# A nanobody against an AMP-dependent synthetase/ligase domain

The target is an AMP-dependent synthetase/ligase domain-containing protein from a Hyphomicrobiales bacterium. The site lies toward the C-terminal end of the sequence shown, where β-strand residues are flanked by helices and loops. The binder is a 126-residue nanobody, numbered sequentially rather than by an antibody scheme.

Target: MPNTDVKISDESEILVKGENVMNGYFKDPDATKNAFSEEWLKTGDVGVFDKDDYLVITDRMKDIIVNSGGDNISPTKIETMLVMEPGINQAMVYGDGEKYLVAIIVIDTSFVNEMQPSKKIIDEALKRVNHQLSAIEKVKNYIIVDEEFTVENEMMTPSMKIKRYKVLEKYEDALRALYTI

Starting nanobody: QVQLVESGGGPVEAGGSLRLSCAASGRTSDIFMMAWFRQAPGKEREFLSVLFLKSGRTSIADSVKGRFTMSRDPAKITVYLQMNGLKPEDTAVYYCAARRRGPGLVLFFNEGYDDWGQGTQVTVSS

Here is the predicted structure of the unmutated complex.
Amino acid sequence: MPNTDVKISDESEILVKGENVMNGYFKDPDATKNAFSEEWLKTGDVGVFDKDDYLVITDRMKDIIVNSGGDNISPTKIETMLVMEPGINQAMVYGDGEKYLVAIIVIDTSFVNEMQPSKKIIDEALKRVNHQLSAIEKVKNYIIVDEEFTVENEMMTPSMKIKRYKVLEKYEDALRALYTI
Amino acid sequence: QVQLVESGGGPVEAGGSLRLSCAASGRTSDIFMMAWFRQAPGKEREFLSVLFLKSGRTSIADSVKGRFTMSRDPAKITVYLQMNGLKPEDTAVYYCAARRRGPGLVLFFNEGYDDWGQGTQVTVSS
């Protein structure tokens, strides 16, 4: 892109600078100040440059988990791997400010029976997923629910993205309790 | 082993209130959370509420939200279910359950709980 510079911040945020960048928010100097880091516009997106130097957007900044060690973790990467496992309908990863990650998992109850209880299904799925994850990305504990996240119950957007804050309004106490062991 | 004893059930008129109690004894230091379930005749056991003993925080099923409240005695391992605005469809045996420490919380299913009380009958007349 001519006349537009792109870089990745220390927080993994995509920053842009150049003549295509707006000069600020008219009527709101605080929003303008908060939208920039020096002369760089904060995009609100997380990205990396791939092996061919193409910019790849991986997450929204608001969705990134920062653990207690200051590591930036993409919950979307991990959630995608989880929902590909048999028996997992939906998953949301949690752990902002915590020592390790946990998840809330919506199980497909059609997989559950006396020979395949829900804990066994999820323990085996996590073993496979965690084998492919780095140490900071491993999901070390979980809660299992059978209530789906839907547009009707306001836990999903019409574009089929989980509304993390709505899920947390209901389940944050349960998720936080996983860290009191 | 943990022993759980429910009390406070009985007959009540529609619109009335009851307070159920569940006292835990035995190896209570291992209890991580306690829950209330109910089972109406011919139906599956239904999750109602859970309380996390360390934090005192609770979660309650949407079907009874606004009518039922779970709490605990701060001095002992006893949990309560306050039931207001009772309806005939609330008629069931009410069970207390406990989960000991361990990985993986299963909130809505019987399999998530290690110890169960004998149950207390609640009968709501119209």
């Amino acid at each position: 892109m001519p006349n537009t510079d792109v870089k990745i911040s220390d927080e993994s945020e995509i920053l842009v600078k150049g003549e295509n960048v707006m000069n600020g928010y008219f009527k709101d100097p605080d929003a303008t100040k908060n939208a920039f880091s020096e002369e760089w516009l904060k995009t609100g997106d997380v990205g990396v440059f791939d092996k061919d130097d193409y910019l790849v957007i991986t997450d929204r900044m608001k969705d990134i988990i920062v653990n207690s060690g200051g590591d930036n973790i993409s919950p979307t990467k991990i959630e995608t791997m989880l929902v590909m496992e048999p028996g997992i309908n939906q998953a949301m990863v949690y752990g902002d400010g915590e020592k390790y990650l946990v998840a809330i998992i919506v199980i497909d109850t059609s997989f559950v029976n006396e020979m395949q209880p829900s804990k066994k299904i999820i323990d085996e799925a996590l073993k496979r997923v965690n084998h492919q994850l780095s140490a900071i990305e491993k999901v070390k504990n979980y809660i299992i629910v059978d209530e789906e996240f839907t547009v009707e119950n306001e836990m999903m957007t019409p574009s089929m993205k989980i509304k993390r804050y709505k899920v947390l309004e209901k389940y944050e106490d349960a998720l936080r309790a996983l860290y009191t062991i | 082993q943990v022993q759980l004893v429910e009390s406070g059930g009985g007959p009540v008129e529609a619109g009335g209130s009851l307070r159920l109690s569940c006292a835990a004894s035995g190896r209570t230091s291992d209890i991580f959370m306690m829950a209330w379930f109910r089972q109406a005749p011919g139906k599956e056991r239904e999750f109602l509420s859970v309380l996390f003993l360390k934090s005192g925080r609770t979660s309650i099923a949407d079907s009874v939200k606004g009518r039922f409240t779970m709490s605990r005695d701060p001095a002992k391992i006893t949990v309560y279910l306050q039931m207001n605005g009772l309806k005939p469809e609330d008629t069931a045996v009410y069970y207390c359950a406990a989960r000991r420490r361990g990985p993986g919380l299963v909130l809505f299913f019987n399999e998530g709980y290690d110890d169960w009380g004998q149950g207390t009958q609640v009968t709501v007349s119209s």

All structures and binding outcomes here are computer predictions, not measurements. Each mutant is compared with its parent, the best design up to that point.

## CDR3 along the target strand

The first mutant combines P103S and L107S. In the nanobody's CDR3, the backbone of Pro103 hydrogen-bonds to target Lys119, while Leu107 grazes target Ile143, Ile144 and Ala174. Predicted binding is weaker, and the complex cannot be placed reliably. The serines may cost loop rigidity or nonpolar cover, but their effects cannot be separated.

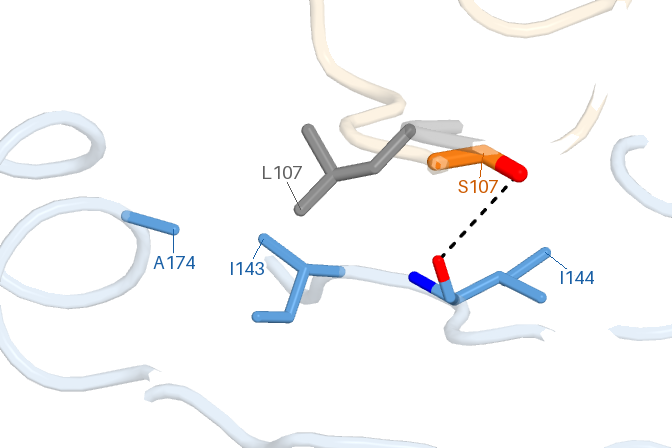
L107S near target Ile143, Ile144 and Ala174, with the old side chain gray, the new one orange and target residues blue. Each close-up shows one of several predicted models, with close polar atoms joined by dashes; the text follows the consensus of the predictions, so the two can differ.

L105Q alters a CDR3 leucine that pairs backbone to backbone with target Tyr142 and Ile144 and rests against target Ile143 and Leu178. Predicted affinity is lower, with no dependable pose. A flexible amide probably suits these nonpolar neighbors poorly.

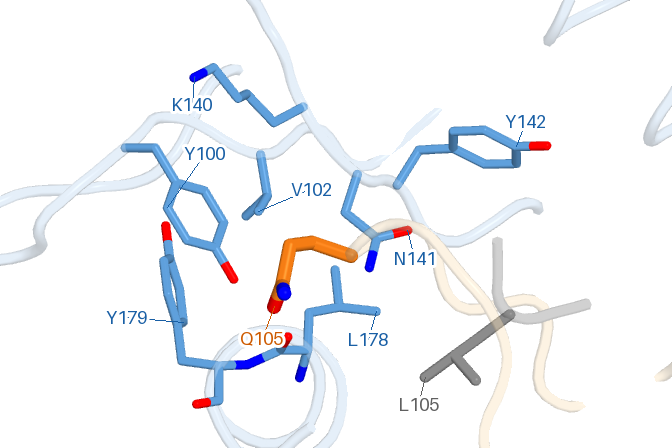
L105Q laid onto the parent's pose, near target residues including Asn141, Tyr142 and Leu178.

L105D changes the same leucine, together with E111N at a CDR3 glutamate that hydrogen-bonds to target Ser118 and the backbone of Lys119. The pair weakens predicted binding and leaves the pose uncertain. Burying a carboxylate is costly, and asparagine has less reach than glutamate, so either could be responsible.

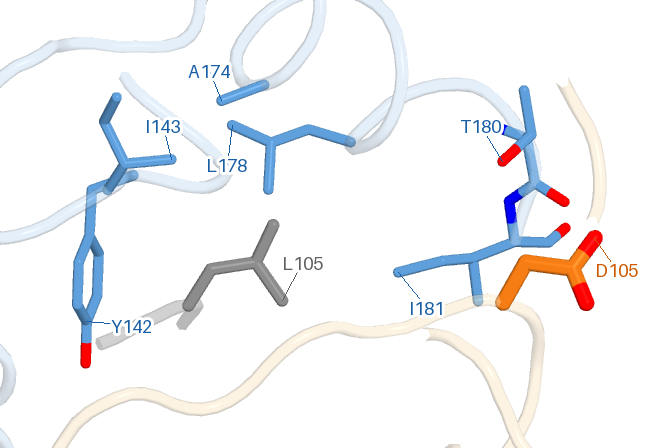
L105D laid onto the parent's pose, near target residues including Tyr142, Ile143 and Leu178.

V106F enlarges a CDR3 valine lying against target Lys119 and Ile144. Predicted affinity falls, and no reliable arrangement emerges. The ring may be hard to accommodate with the rest of the loop as it stands in this parent.

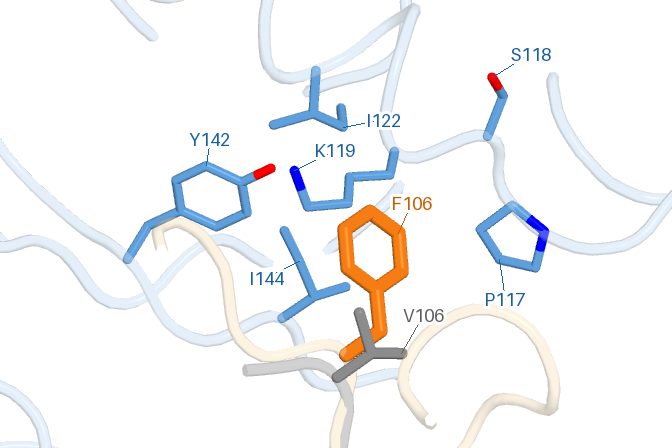
V106F near target residues including Ser118, Lys119 and Ile144.

## The CDR2 rim

T58R replaces a CDR2 threonine that only skims target Asp173. Binding is predicted to be weaker. An arginine might be expected to pair with the aspartate, but the pose is unresolved and the contacts offer no explanation.

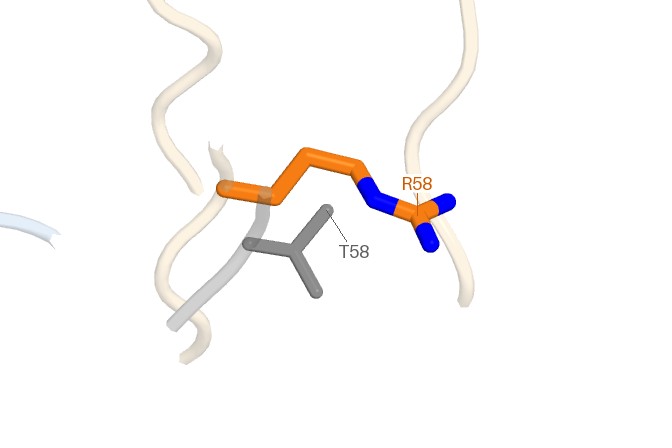
T58R, with no target residue close enough to be drawn.

## The backbone pairing

G104S adds a side chain to a CDR3 glycine whose backbone hydrogen-bonds to target Asn141. Predicted affinity is lower, without a trustworthy pose. The loop may need glycine's small size or unusual backbone freedom as it approaches the strand.

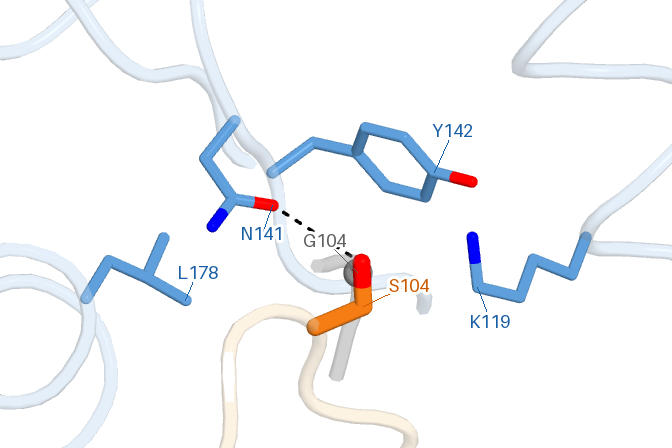
G104S near target Lys119, Asn141, Tyr142 and Leu178.

L105F puts an aromatic ring in place of the leucine that meets target Ile143 and Leu178. The mutant has weaker predicted binding and no settled position on the target. Hydrophobicity alone is evidently not enough here.

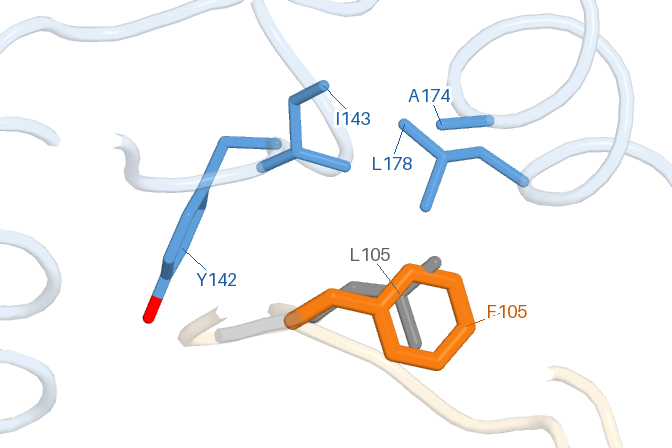
L105F near target Tyr142, Ile143, Ala174 and Leu178.

L105Y replaces that leucine with a phenol. Predicted affinity is higher, and this mutant becomes the parent. Tyr105 keeps the backbone pairing with target Tyr142 and Ile144 and the contact with Leu178, while nanobody Leu107 takes over the packing against target Ile143. This redistribution may improve the fit. The hydroxyl has no evident partner, however, so the contacts do not explain why tyrosine outperforms phenylalanine.

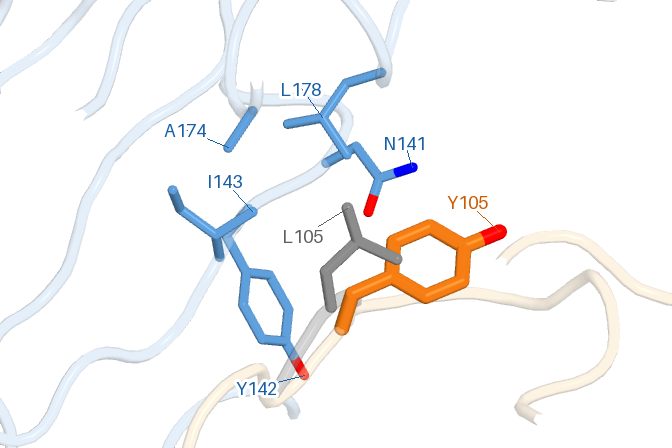
L105Y near target Asn141, Tyr142, Ile143, Ala174 and Leu178.

## The aromatic contacts

F108Y adds a hydroxyl to a CDR3 ring seated against target Val145, Asp146 and Tyr171. Predicted binding is much weaker, and the pose becomes unreliable. The ring tip may have no room for an oxygen, or no partner to replace the water that a buried hydroxyl gives up.

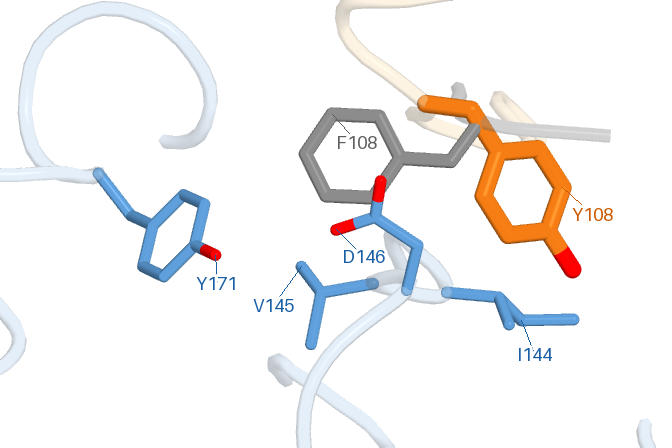
F108Y near target Ile144, Val145, Asp146 and Tyr171.

Y105W and F109S are made together in CDR3, where Tyr105 contacts target Leu178 and Phe109 contacts target Ile107 and Asp146. Predicted affinity drops sharply, with no well-defined complex. The indole could crowd the strand pairing, and serine removes a broad packing surface, but neither substitution is tested alone.

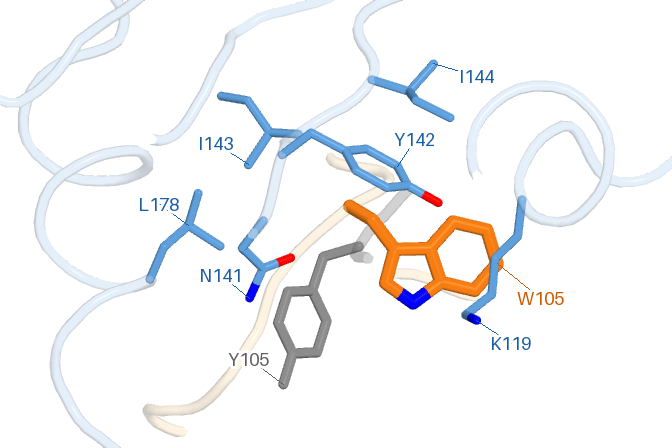
Y105W near target residues including Tyr142, Ile143, Ile144 and Leu178.

F32M replaces a CDR1 ring that rests on Ala177 in a target helix. The result is weaker predicted binding. Met32 still reaches Ala177, which suggests that a flat, rigid ring covers this spot better than a flexible chain.

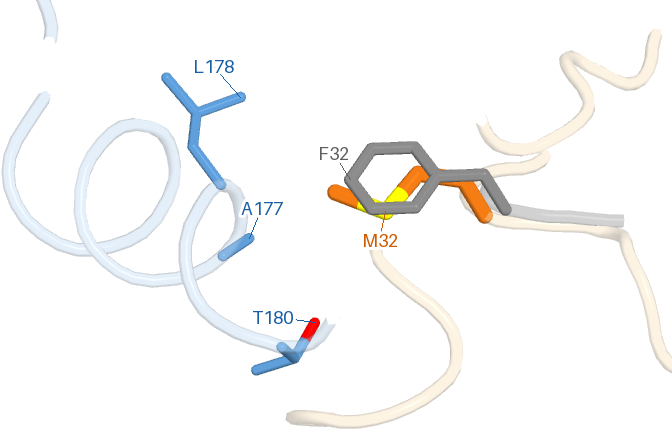
F32M near target Ala177, Leu178 and Thr180.

## Around target Lys119

P103E introduces a charge at the proline whose backbone bonds to target Lys119. Predicted affinity is essentially unchanged, and the parent is retained. Glu103 makes the same backbone bond and no salt bridge, consistent with an interaction that does not require proline.

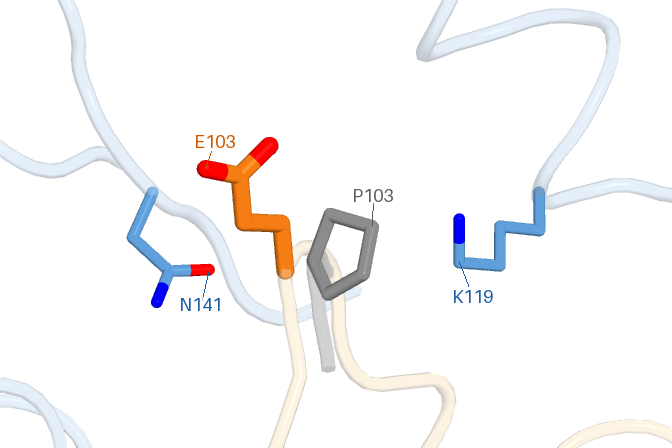
P103E near target Lys119 and Asn141.

F52Y and G104A alter a CDR2 ring lying on target Ala174 and Ala177 and the glycine bonded to target Asn141. Together they give far lower predicted affinity and an indeterminate pose. The earlier G104S result makes the alanine a suspect, though the added hydroxyl could also contribute.

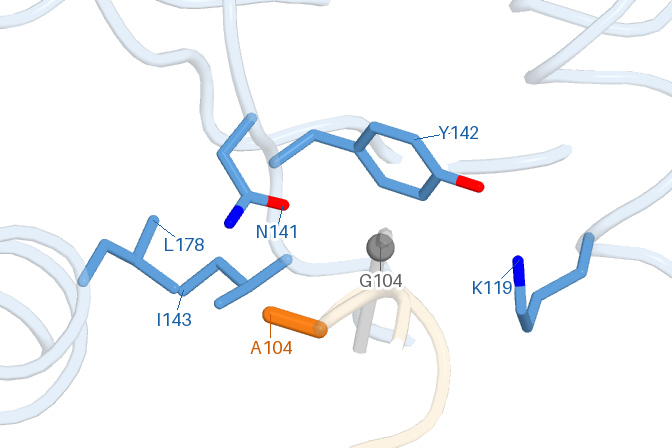
G104A laid onto the parent's pose, near target residues including Lys119, Asn141 and Tyr142.

V106L lengthens the valine that contacts target Lys119 and Ile144. Predicted binding is stronger, and the substitution is carried forward. The pose shifts, with Leu106 touching target Met115 and Ile144. Nanobody Pro103 now packs against target Leu178, and Tyr105 against target Lys119 and Tyr142. Backbone bonds to target Lys119, Asn141 and Tyr142 are lost, so the new packing appears to outweigh them.

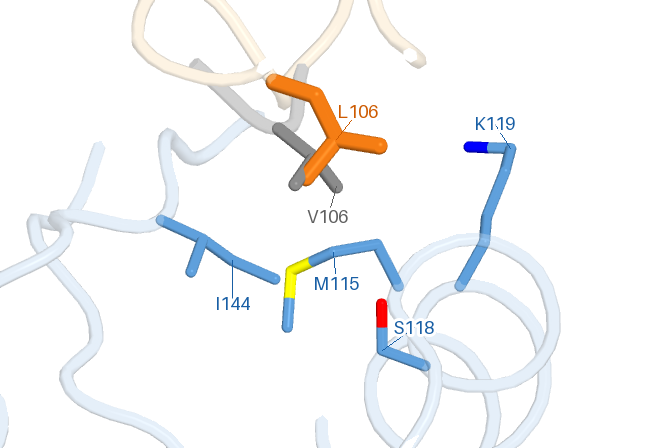
V106L near target Met115, Ser118, Lys119 and Ile144.

P103E is now combined with L106F. In this parent, Pro103 lies against target Leu178 and Ile181, and Leu106 against target Met115 and Ile144. Predicted affinity rises, making the double mutant the parent. The pose moves again, and Phe106 spans target Ile107, Ser118, Lys119 and Ile144. Tyr105 gives up some packing but regains its backbone bond to target Tyr142. The backbone of Glu103 bonds to target Lys119, and those of Gly102 and Gly104 to target Asn141.

Neither substitution can take sole credit. Glu103 made no difference in an earlier parent, and Phe106 weakened predicted binding alongside Pro103 and Leu105. The ring's fit therefore seems to depend on its neighbors in the loop.

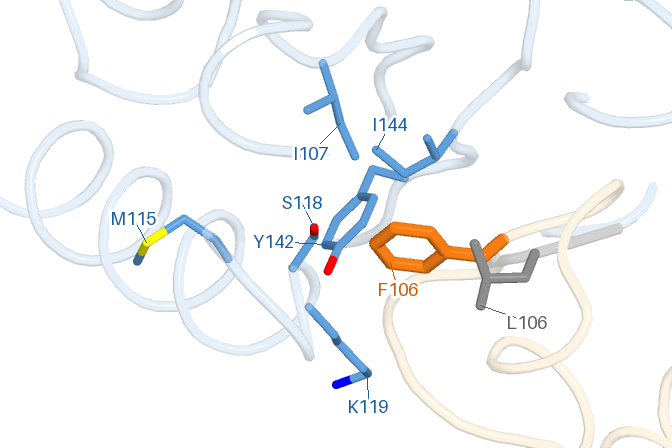
L106F near target Ile107, Met115, Ser118, Lys119, Tyr142 and Ile144.

## CDR2 at target Asp173

R57G removes a CDR2 arginine that lies against target Asp173 and forms a salt bridge with it. Predicted binding is stronger, and the substitution is kept. Gly57 makes only glancing contact with the aspartate, so the contacts do not explain the gain. An exposed salt bridge can be worth little, and glycine may let CDR2 settle more comfortably.

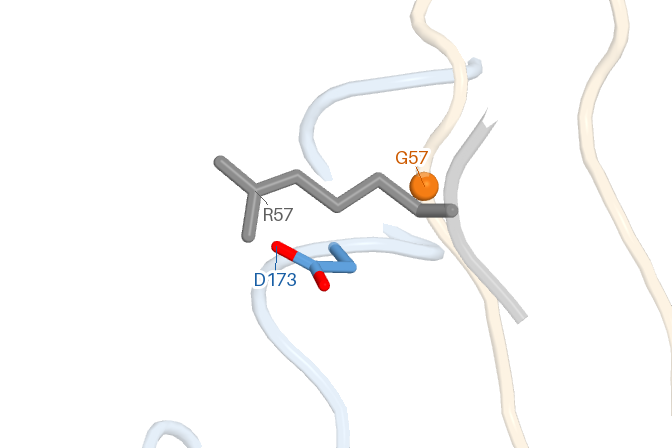
R57G near target Asp173.

## The interface as a whole

The best design carries R57G, P103E, L105Y and V106F relative to the start. Its predicted affinity is far higher, and its interface is modelled with confidence.

Final nanobody: QVQLVESGGGPVEAGGSLRLSCAASGRTSDIFMMAWFRQAPGKEREFLSVLFLKSGGTSIADSVKGRFTMSRDPAKITVYLQMNGLKPEDTAVYYCAARRRGEGYFLFFNEGYDDWGQGTQVTVSS

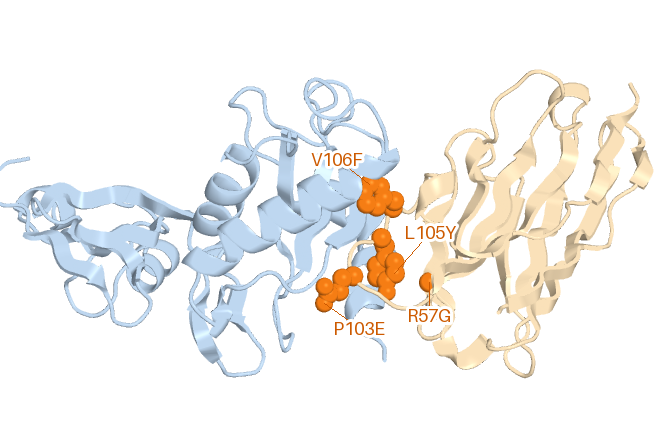
The final complex, with the target pale blue, the nanobody pale orange and side chains that differ from the start shown as orange spheres.

The predictions favor a CDR3 that pairs with the target strand and covers the nonpolar surface around it. Nanobody positions 102 to 105 supply backbone bonds to target Lys119, Asn141, Tyr142 and Ile144, with glycine preferred at 104 and tyrosine at 105. Position 106 favors a large hydrophobic side chain near target Met115 and Ile144, with phenylalanine favored only in the company of Glu103 and Tyr105. Leu107 covers target Ile143, while Phe108 and Phe109 cover Val145 and Asp146.

Outside CDR3, the favored design keeps Phe32 and Phe52 on the helix bearing target Ala177, and has glycine rather than a salt-bridging arginine at 57. The predictions argue against a side chain at 104, glutamine or phenylalanine at 105, a hydroxyl on the ring at 108, methionine at 32 and arginine at 58.